Our starting design is a 93-residue helical minibinder, and its target is a bacterial dinitrogenase iron-molybdenum cofactor biosynthesis domain-containing protein. All the structures here are computed, so every effect on binding is a prediction rather than a measurement.

The target: MALTKFGFIVTGAGLEPAQHRLVMRSGAFEMITIGVEKASQGPVAAKRLVAEGIQLLELCGGFGPIWTAKVIEAIDGKIPVGSVAYGPESIDAMHALFKD

The starting design: GLEEKFVKIAKKALQLIKKNPNITFKELEKELAEEIGKILKEYPGVSADELDDALENIYPALEDDYQQPGAGYSDAETVEKTAKQGMSFIKNQ

Predicted structure:
């Protein structure tokens, strides 16, 4: 296995990338998670993580295809980037969660 | 405080974008170099990289706000909110 340093960016109310960070380590694998409040902060957060040497970046569902593309562009496609998507079975639950 | 000074930088950045809509981020940083230098001197806990990240974060938002036809605004609240989002990249405020 070649993947040893994995990055994740989550969106959430009040999250600040300078303050809200988690690291999970097993000795052979490291996951670094940074919190941002808005998907529009993803490009700069991603550049920070790439500078730290992550090999793969995943983005929470709050990014969508537009901000995923902007993240890829900001890091010049240097590493693979993926983002979470939800299937149709989650549409009603997502609507209920975010409608207010 | 630092927020007030960064908001002033964001307002000046918007004015520079209005004056030259094709201004690049690198050119914008050059135009703001004096103001950036004053912040780094006054707030030694803030790194040049953090301030650069904060500015880089707000540049696309300010540029998009200017280019939205019919919206007609980049009011003080919008600029202040944008500046605050950029400042979330600064650890020691």
């Amino acid at each position: 296995m070649a993947l040893t340093k994995f990055g994740f960016i989550v969106t959430g109310a009040g999250l600040e990338p300078a303050q809200h960070r988690l690291v999970m380590r097993s000795g052979a694998f490291e996951m670094i998670t940074i919190g941002v409040e808005k998907a529009s902060q993803g490009p700069v957060a991603a550049k920070r993580l790439v500078a730290e040497g992550i090999q793969l970046l995943e983005l929470c569902g709050g990014f969508g295809p537009i901000w995923t593309a902007k993240v890829i562009e900001a890091i010049d496609g240097k590493i693979p980037v993926g983002s979470v998507a939800y299937g149709p079975e989650s549409i009603d639950a997502m609507h209920a969660l975010f409608k207010d | 405080g630092l927020e007030e000074k960064f908001v002033k930088i964001a307002k000046k950045a918007l004015q520079l974008i209005k004056k030259n809509p094709n201004i690049t981020f690198k050119e914008l940083e050059k135009e703001l170099a004096e103001e950036i230098g004053k912040i780094l001197k006054e707030y030694p806990g803030v790194s040049a990289d953090e301030l650069d990240d904060a500015l880089e974060n707000i540049y696309p938002a300010l540029e998009d706000d200017y280019q939205q036809p019919g919206a007609g605004y980049s009011d003080a609240e919008t600029v202040e909110k944008t500046a605050k989002q950029g400042m979330s990249f600064i650890k020691n405020q």

Let's see how the binder sits. Along its helix 3, D53 and E56 lie against target V44 and form salt bridges with target R48 and K47, respectively, while N57 meets target Q41. From helix 4, F89 rests among target P17, Q41, V44, A45 and R48, and binder Q85 and S88 both hydrogen bond with target Q41. The binder also reaches a target loop, where its S88 and K91 hydrogen bond with target A18 and Q19. Each variant is built on the running best and compared with it, beginning with this design.

## Variant 1: D65->A

We begin with D65->A in binder helix 3, and it ranks better. Neither side chain keeps a contact with the target, although binder Q85 now settles against target Q41. Alanine suits a helix and removes a charge from an acidic stretch, which may help, but the contacts offer no direct explanation. This becomes the running best.

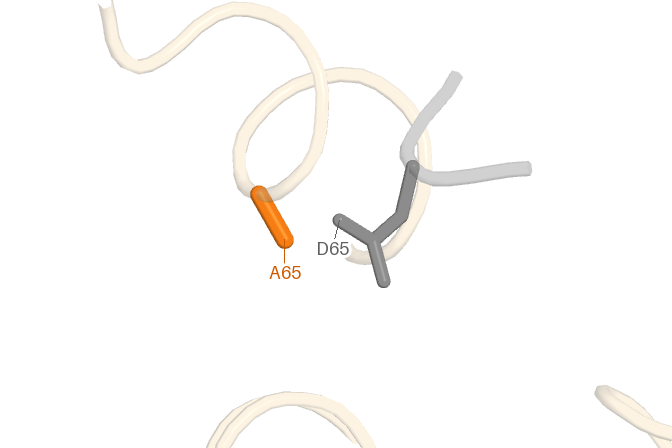
The site of D65->A, with the old binder laid onto the new pose and no target residue near enough to draw; close-ups show old side chains in gray, new ones in orange and target residues in blue. Each close-up shows one of several predicted models, with close polar atoms joined by dashes; the text counts only contacts that most of the models share.

## Variant 2: Q67->E and I90->V

Pair Q67->E in helix 3 with I90->V in the loop after helix 4, and computed binding goes down. Binder Q67 brushes target W67, a contact the glutamate does not keep. Binder I90 grazes target A18 and Q19, while the shorter valine reaches only A18. Binder Q85 also stops packing against target Q41. We cannot tell which edit is responsible, and neither is kept.

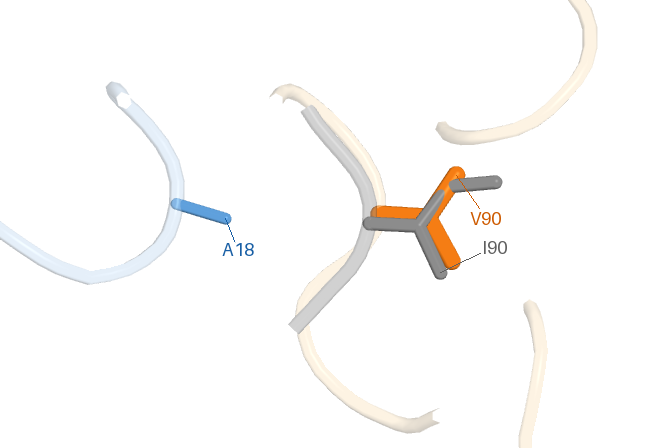
The I90->V edit beside target A18.

## Variant 3: E56->R

With E56->R in helix 3, we get a large predicted loss. The glutamate forms a salt bridge with target K47, and arginine would bring a positive charge toward that lysine. Repulsion is a plausible cause, but the modeled placement is too uncertain for us to describe new contacts. E56 stays.

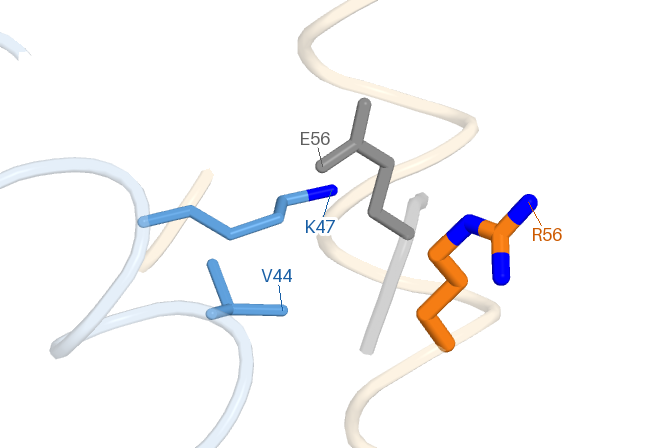
The E56->R edit with target V44 and K47.

## Variant 4: D52->N and E56->M

Two helix 3 edits, D52->N and E56->M, together rank far worse. Binder position 52 has no lasting target contact either way. At 56, methionine only skims target V44 and K47, and the salt bridge is gone. The edits are not separated here, but this result and the arginine result both fit a need for negative charge opposite target K47. We keep neither.

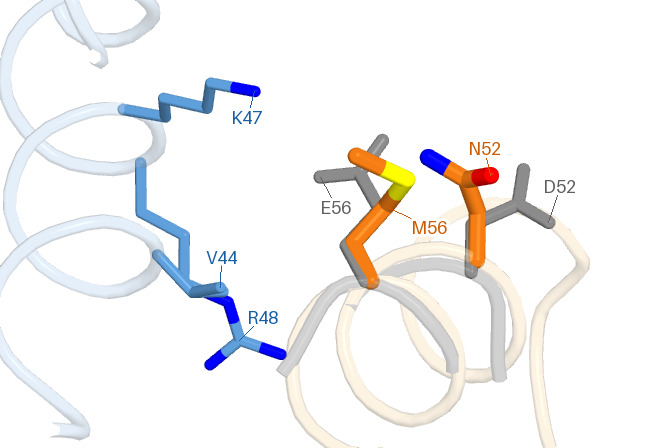
The E56->M and D52->N edits with target V44, K47 and R48.

## Variant 5: A61->I

Further along helix 3, A61->I is predicted to impair binding. The alanine lightly touches target S40, whereas isoleucine, despite its size, finds no stable partner on the target. A bulky, beta-branched side chain may fit this part of the helix less well. The running best keeps its alanine.

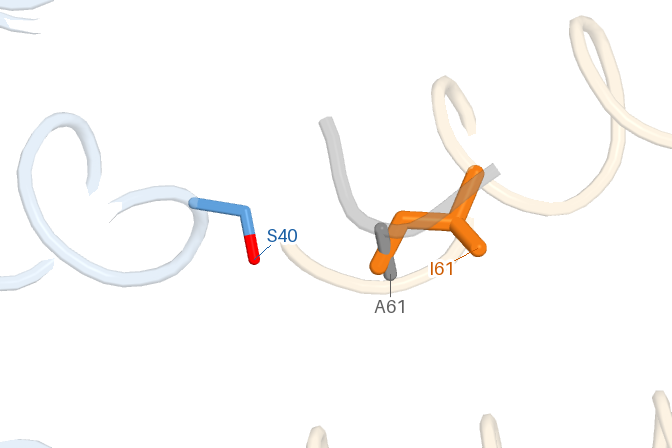
The A61->I edit near target S40.

## Variant 6: P60->Y and Q85->E

Now combine P60->Y in helix 3 with Q85->E in helix 4, and computed binding goes up. The proline lies against target S40 and W67; the tyrosine instead meets target P43. Aromatic rings pack well against proline, and removing a proline from the binder's helix may also steady it.

At binder position 85, glutamate gives up a hydrogen bond to target S40 and packing against target Q41, but keeps the backbone hydrogen bond to Q41. It still lies against target K38, now with a salt bridge. Either edit could contribute, and both enter the running best.

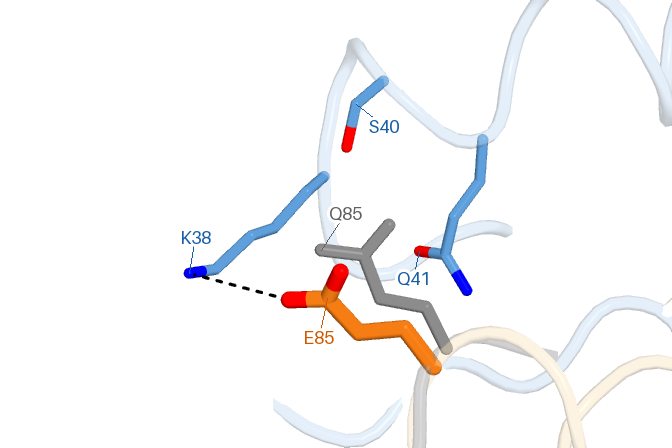
The Q85->E edit with target K38, S40 and Q41.

## Variant 7: E3->A

Over in helix 1, E3->A leaves computed binding about level. Neither residue holds a contact with the target. Binder E85 does lose its packing and salt bridge with target K38 in this model, which hints that the pairing is not decisive. The edit is not carried forward.

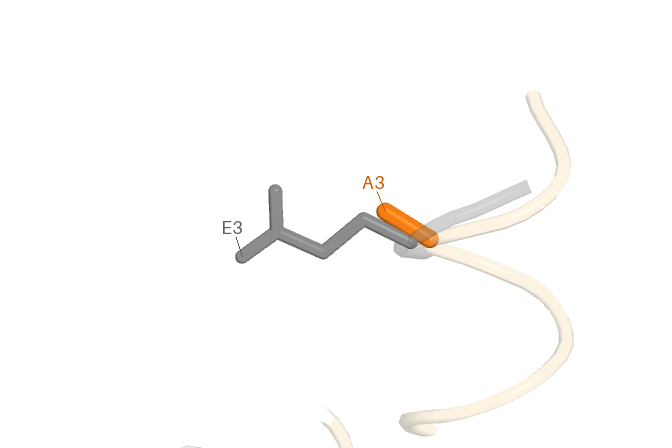
The site of E3->A, with no target residue close enough to show.

## Variant 8: F89->E

In helix 4, F89->E ranks far worse. The phenylalanine packs among target P17, Q41, V44, A45 and R48, and glutamate trades all of that for a salt bridge with R48. Binder E85 and S88 also lose their backbone hydrogen bonds to the target. New contacts appear, including a salt bridge from binder E63 to target K70, but apparently they cannot replace a well-seated hydrophobic ring. We keep F89.

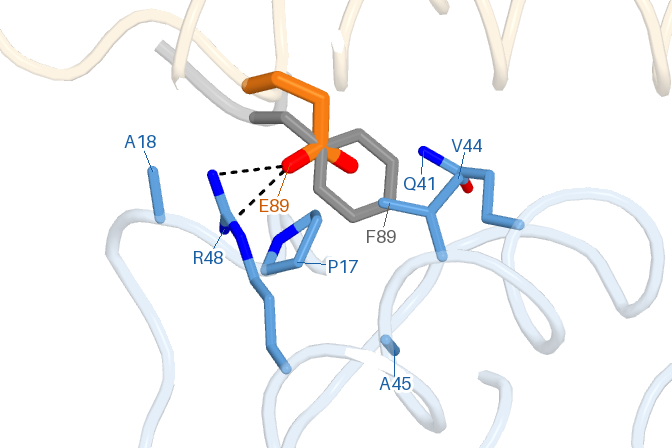
The F89->E edit among target P17, A18, Q41, V44, A45 and R48.

## Variant 9: F89->L

At the same position, F89->L gives a large predicted loss. Leucine is hydrophobic, yet it makes only glancing contact with target P17, V44 and R48, where the ring packs closely. The binder shifts, and its N57 and E85 lose contacts with target Q41. So the site seems to need the size and flat shape of phenylalanine as well as its nonpolar character. The running best stands.

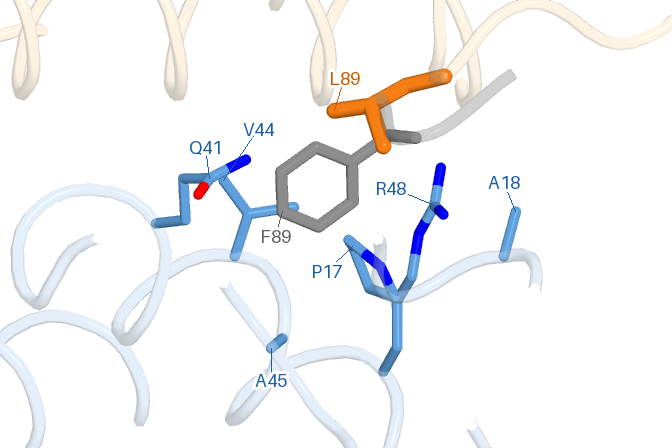
The F89->L edit with target P17, A18, Q41, V44, A45 and R48.

## Variant 10: S88->V

Next door in helix 4, S88->V sends computed binding sharply down. Both residues rest against target E16 and P17, but only serine hydrogen bonds to target Q41 and pairs its backbone with that of target A18. Binder K91 also loses its hydrogen bond to target Q19. Valine has no hydroxyl, and its branching probably hinders a close approach to the target loop. Serine stays.

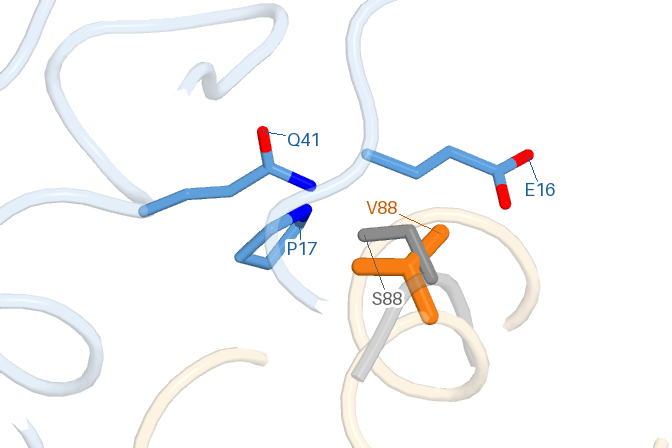
The S88->V edit beside target E16, P17 and Q41.

## Variant 11: Y60->P

The edit Y60->P restores the starting residue in helix 3, and it ranks worse. Tyrosine's packing against target P43 disappears, the proline makes no persistent contact, and binder D64 comes away from target W67. Because binder E85 is still present, this isolates position 60: tyrosine has a predicted benefit of its own, perhaps through both packing and helix shape. We retain it.

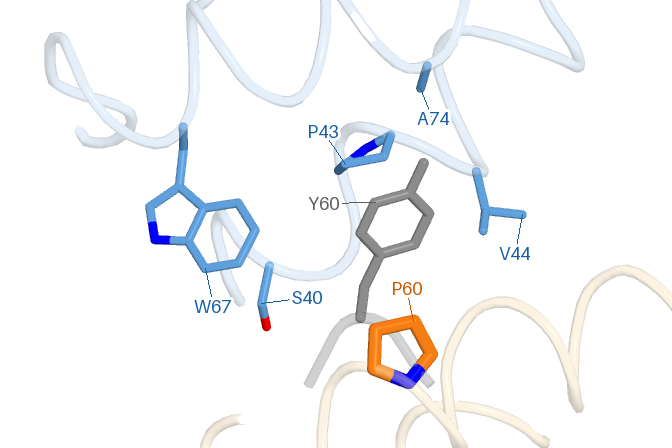
The Y60->P edit with target S40, P43, V44, W67 and A74.

## Variant 12: F89->D

Back in helix 4, F89->D is predicted to impair binding severely. In place of the ring's broad packing, aspartate just grazes target Q41. The binder moves, and its E85 loses the backbone hydrogen bond to that residue. As with glutamate and leucine, the likely problem is a site left poorly filled, so F89 remains.

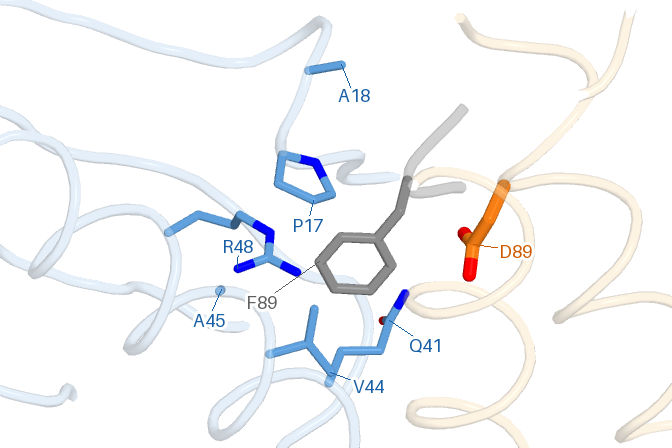
The F89->D edit among target P17, A18, Q41, V44, A45 and R48.

## Variant 13: Y59->W

For Y59->W in helix 3, the result is a predicted gain. Neither ring keeps a target contact, and elsewhere some packing is lost, between binder E85 and target K38 and between binder S88 and target P17. The contacts do not explain the gain, though the larger ring might support the binder's own fold. W59 joins the running best.

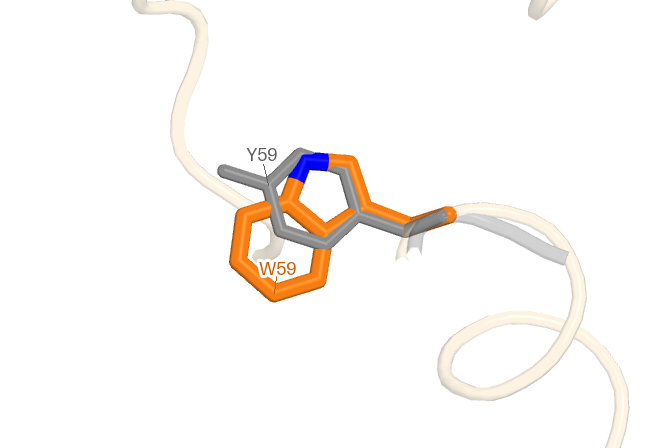
The site of Y59->W, with no target residue within drawing range.

## Variant 14: D64->L

When we make D64->L in helix 3, computed binding drops steeply. The aspartate lies against target W67, while leucine is modeled against target R21 instead, and binder K91 loses its backbone hydrogen bond to target Q19. The change of partner suggests that a hydrophobic side chain here favors a different, poorer fit. D64 is retained.

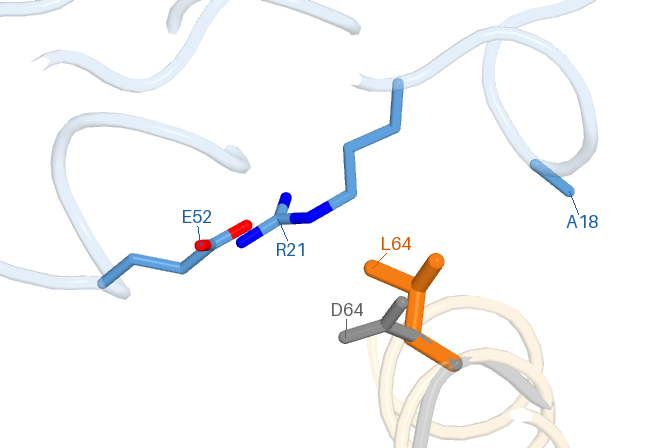
The D64->L edit with target A18, R21 and E52, the old binder laid onto the new pose.

## Variant 15: D53->F

Earlier in helix 3, D53->F brings a large predicted loss. Phenylalanine still lies against target V44 and also packs against target R48, but it cannot make aspartate's salt bridge with that arginine. Binder F89 loses its own packing and backbone hydrogen bond with R48 too. The aspartate may therefore both balance the arginine's charge and hold it in place for F89. We keep D53.

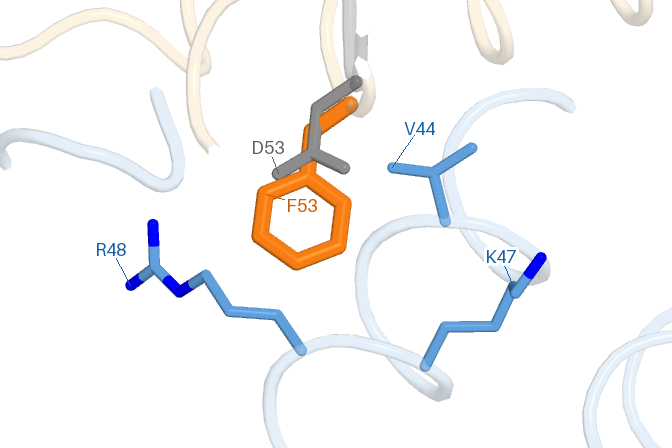
The D53->F edit facing target V44, K47 and R48.

## Variant 16: K81->R

In helix 4, K81->R ranks about the same. Both side chains are positive and neither has a sustained contact with the target, so the interface probably sees little difference. The running best is unchanged.

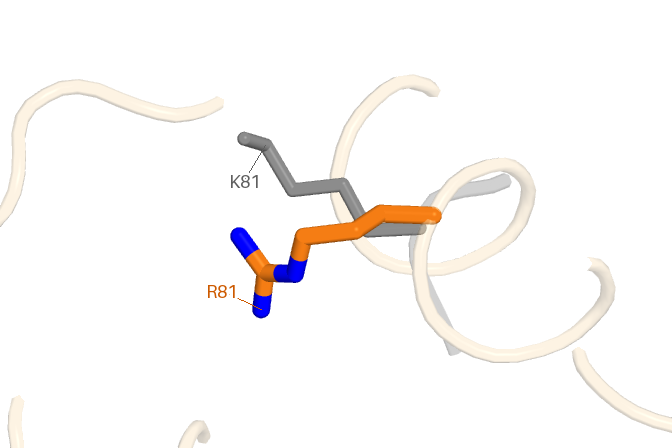
The site of K81->R, with no target residue near enough to include.

## Variant 17: N57->A

After N57->A in helix 3, computed binding holds roughly steady. Asparagine's packing against target Q41 gives way to a light touch on target V44. Meanwhile binder E85 settles against target Q41 and binder S88 against target P17, which may compensate. An interface residue can apparently be dispensable, though this edit is not adopted.

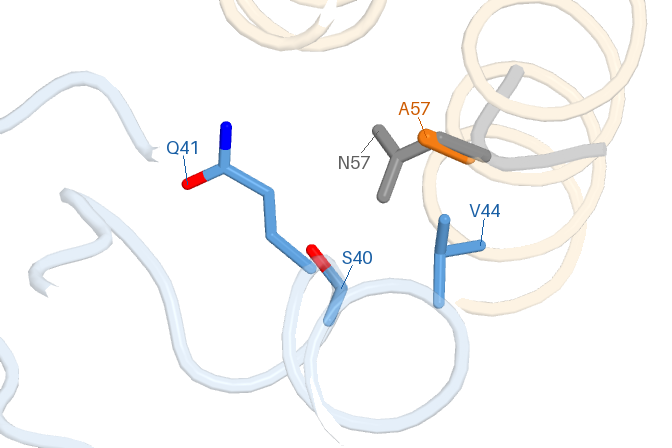
The N57->A edit with target S40, Q41 and V44.

## Variant 18: D64->Q and F89->L

Taken together, D64->Q in helix 3 and F89->L in helix 4 rank far worse. Glutamine keeps the contact with target W67 and adds packing and a hydrogen bond with target S40. Leucine retains only target R48 among the ring's partners, and binder E85 and S88 lose their backbone hydrogen bonds to the target. Since F89->L alone gives a large predicted loss, it is the likely cause, while the effect of D64->Q alone is unknown. Neither is kept.

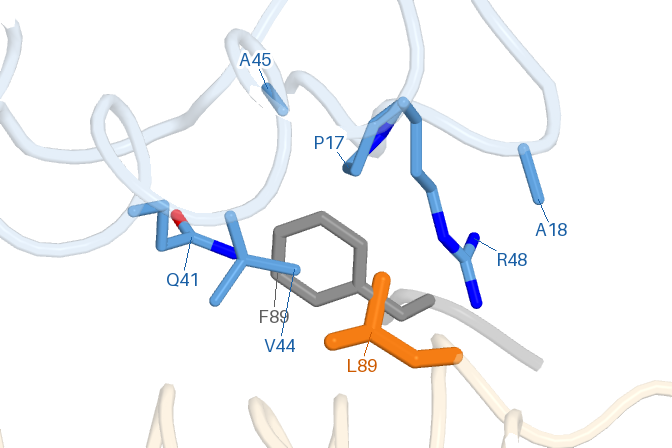
The F89->L edit in this pair, with target P17, A18, Q41, V44, A45 and R48.

## What this target wants

The best design overall carries Y59->W, P60->Y, D65->A and Q85->E. It ranks far better than the start, and its interface is predicted with confidence.

Its sequence: GLEEKFVKIAKKALQLIKKNPNITFKELEKELAEEIGKILKEYPGVSADELDDALENIWYALEDAYQQPGAGYSDAETVEKTAKEGMSFIKNQ

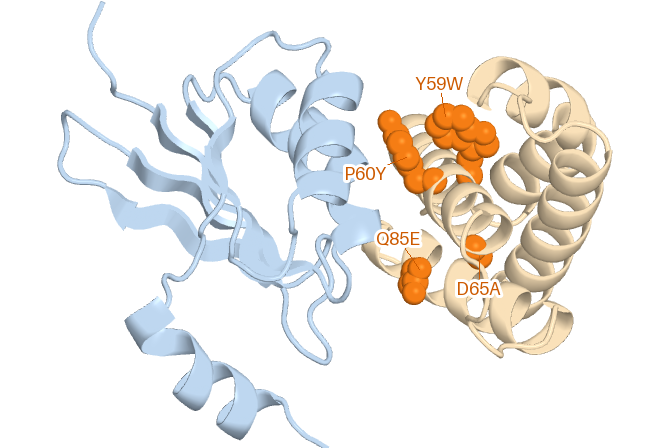
The whole final complex, with the target in pale blue, the binder in pale orange and side chains that differ from the start as orange spheres.

The predictions favor phenylalanine at binder position 89, seated among target P17, Q41, V44, A45 and R48. Beside it they favor a small serine at 88, hydrogen bonding with target Q41 and the backbone of target A18. On helix 3, they favor acidic side chains at 53 and 56, opposite target R48 and K47, along with tyrosine at 60 against target P43 and W67, and aspartate at 64 against that same tryptophan.

Binder E85 pairs with target K38, though its separate benefit is unproven. Tryptophan at 59 and alanine at 65 each bring a predicted gain without a lasting target contact, so positions outside the interface deserve attention too.

As for what to avoid, the predictions argue against replacing the ring at 89 with leucine or an acid, removing the negative charge at 53 or 56, and placing proline at 60, leucine at 64, or beta-branched side chains at 61 or 88. They favor a binder that keeps its aromatic packing together with the salt bridges and hydrogen bonds around it.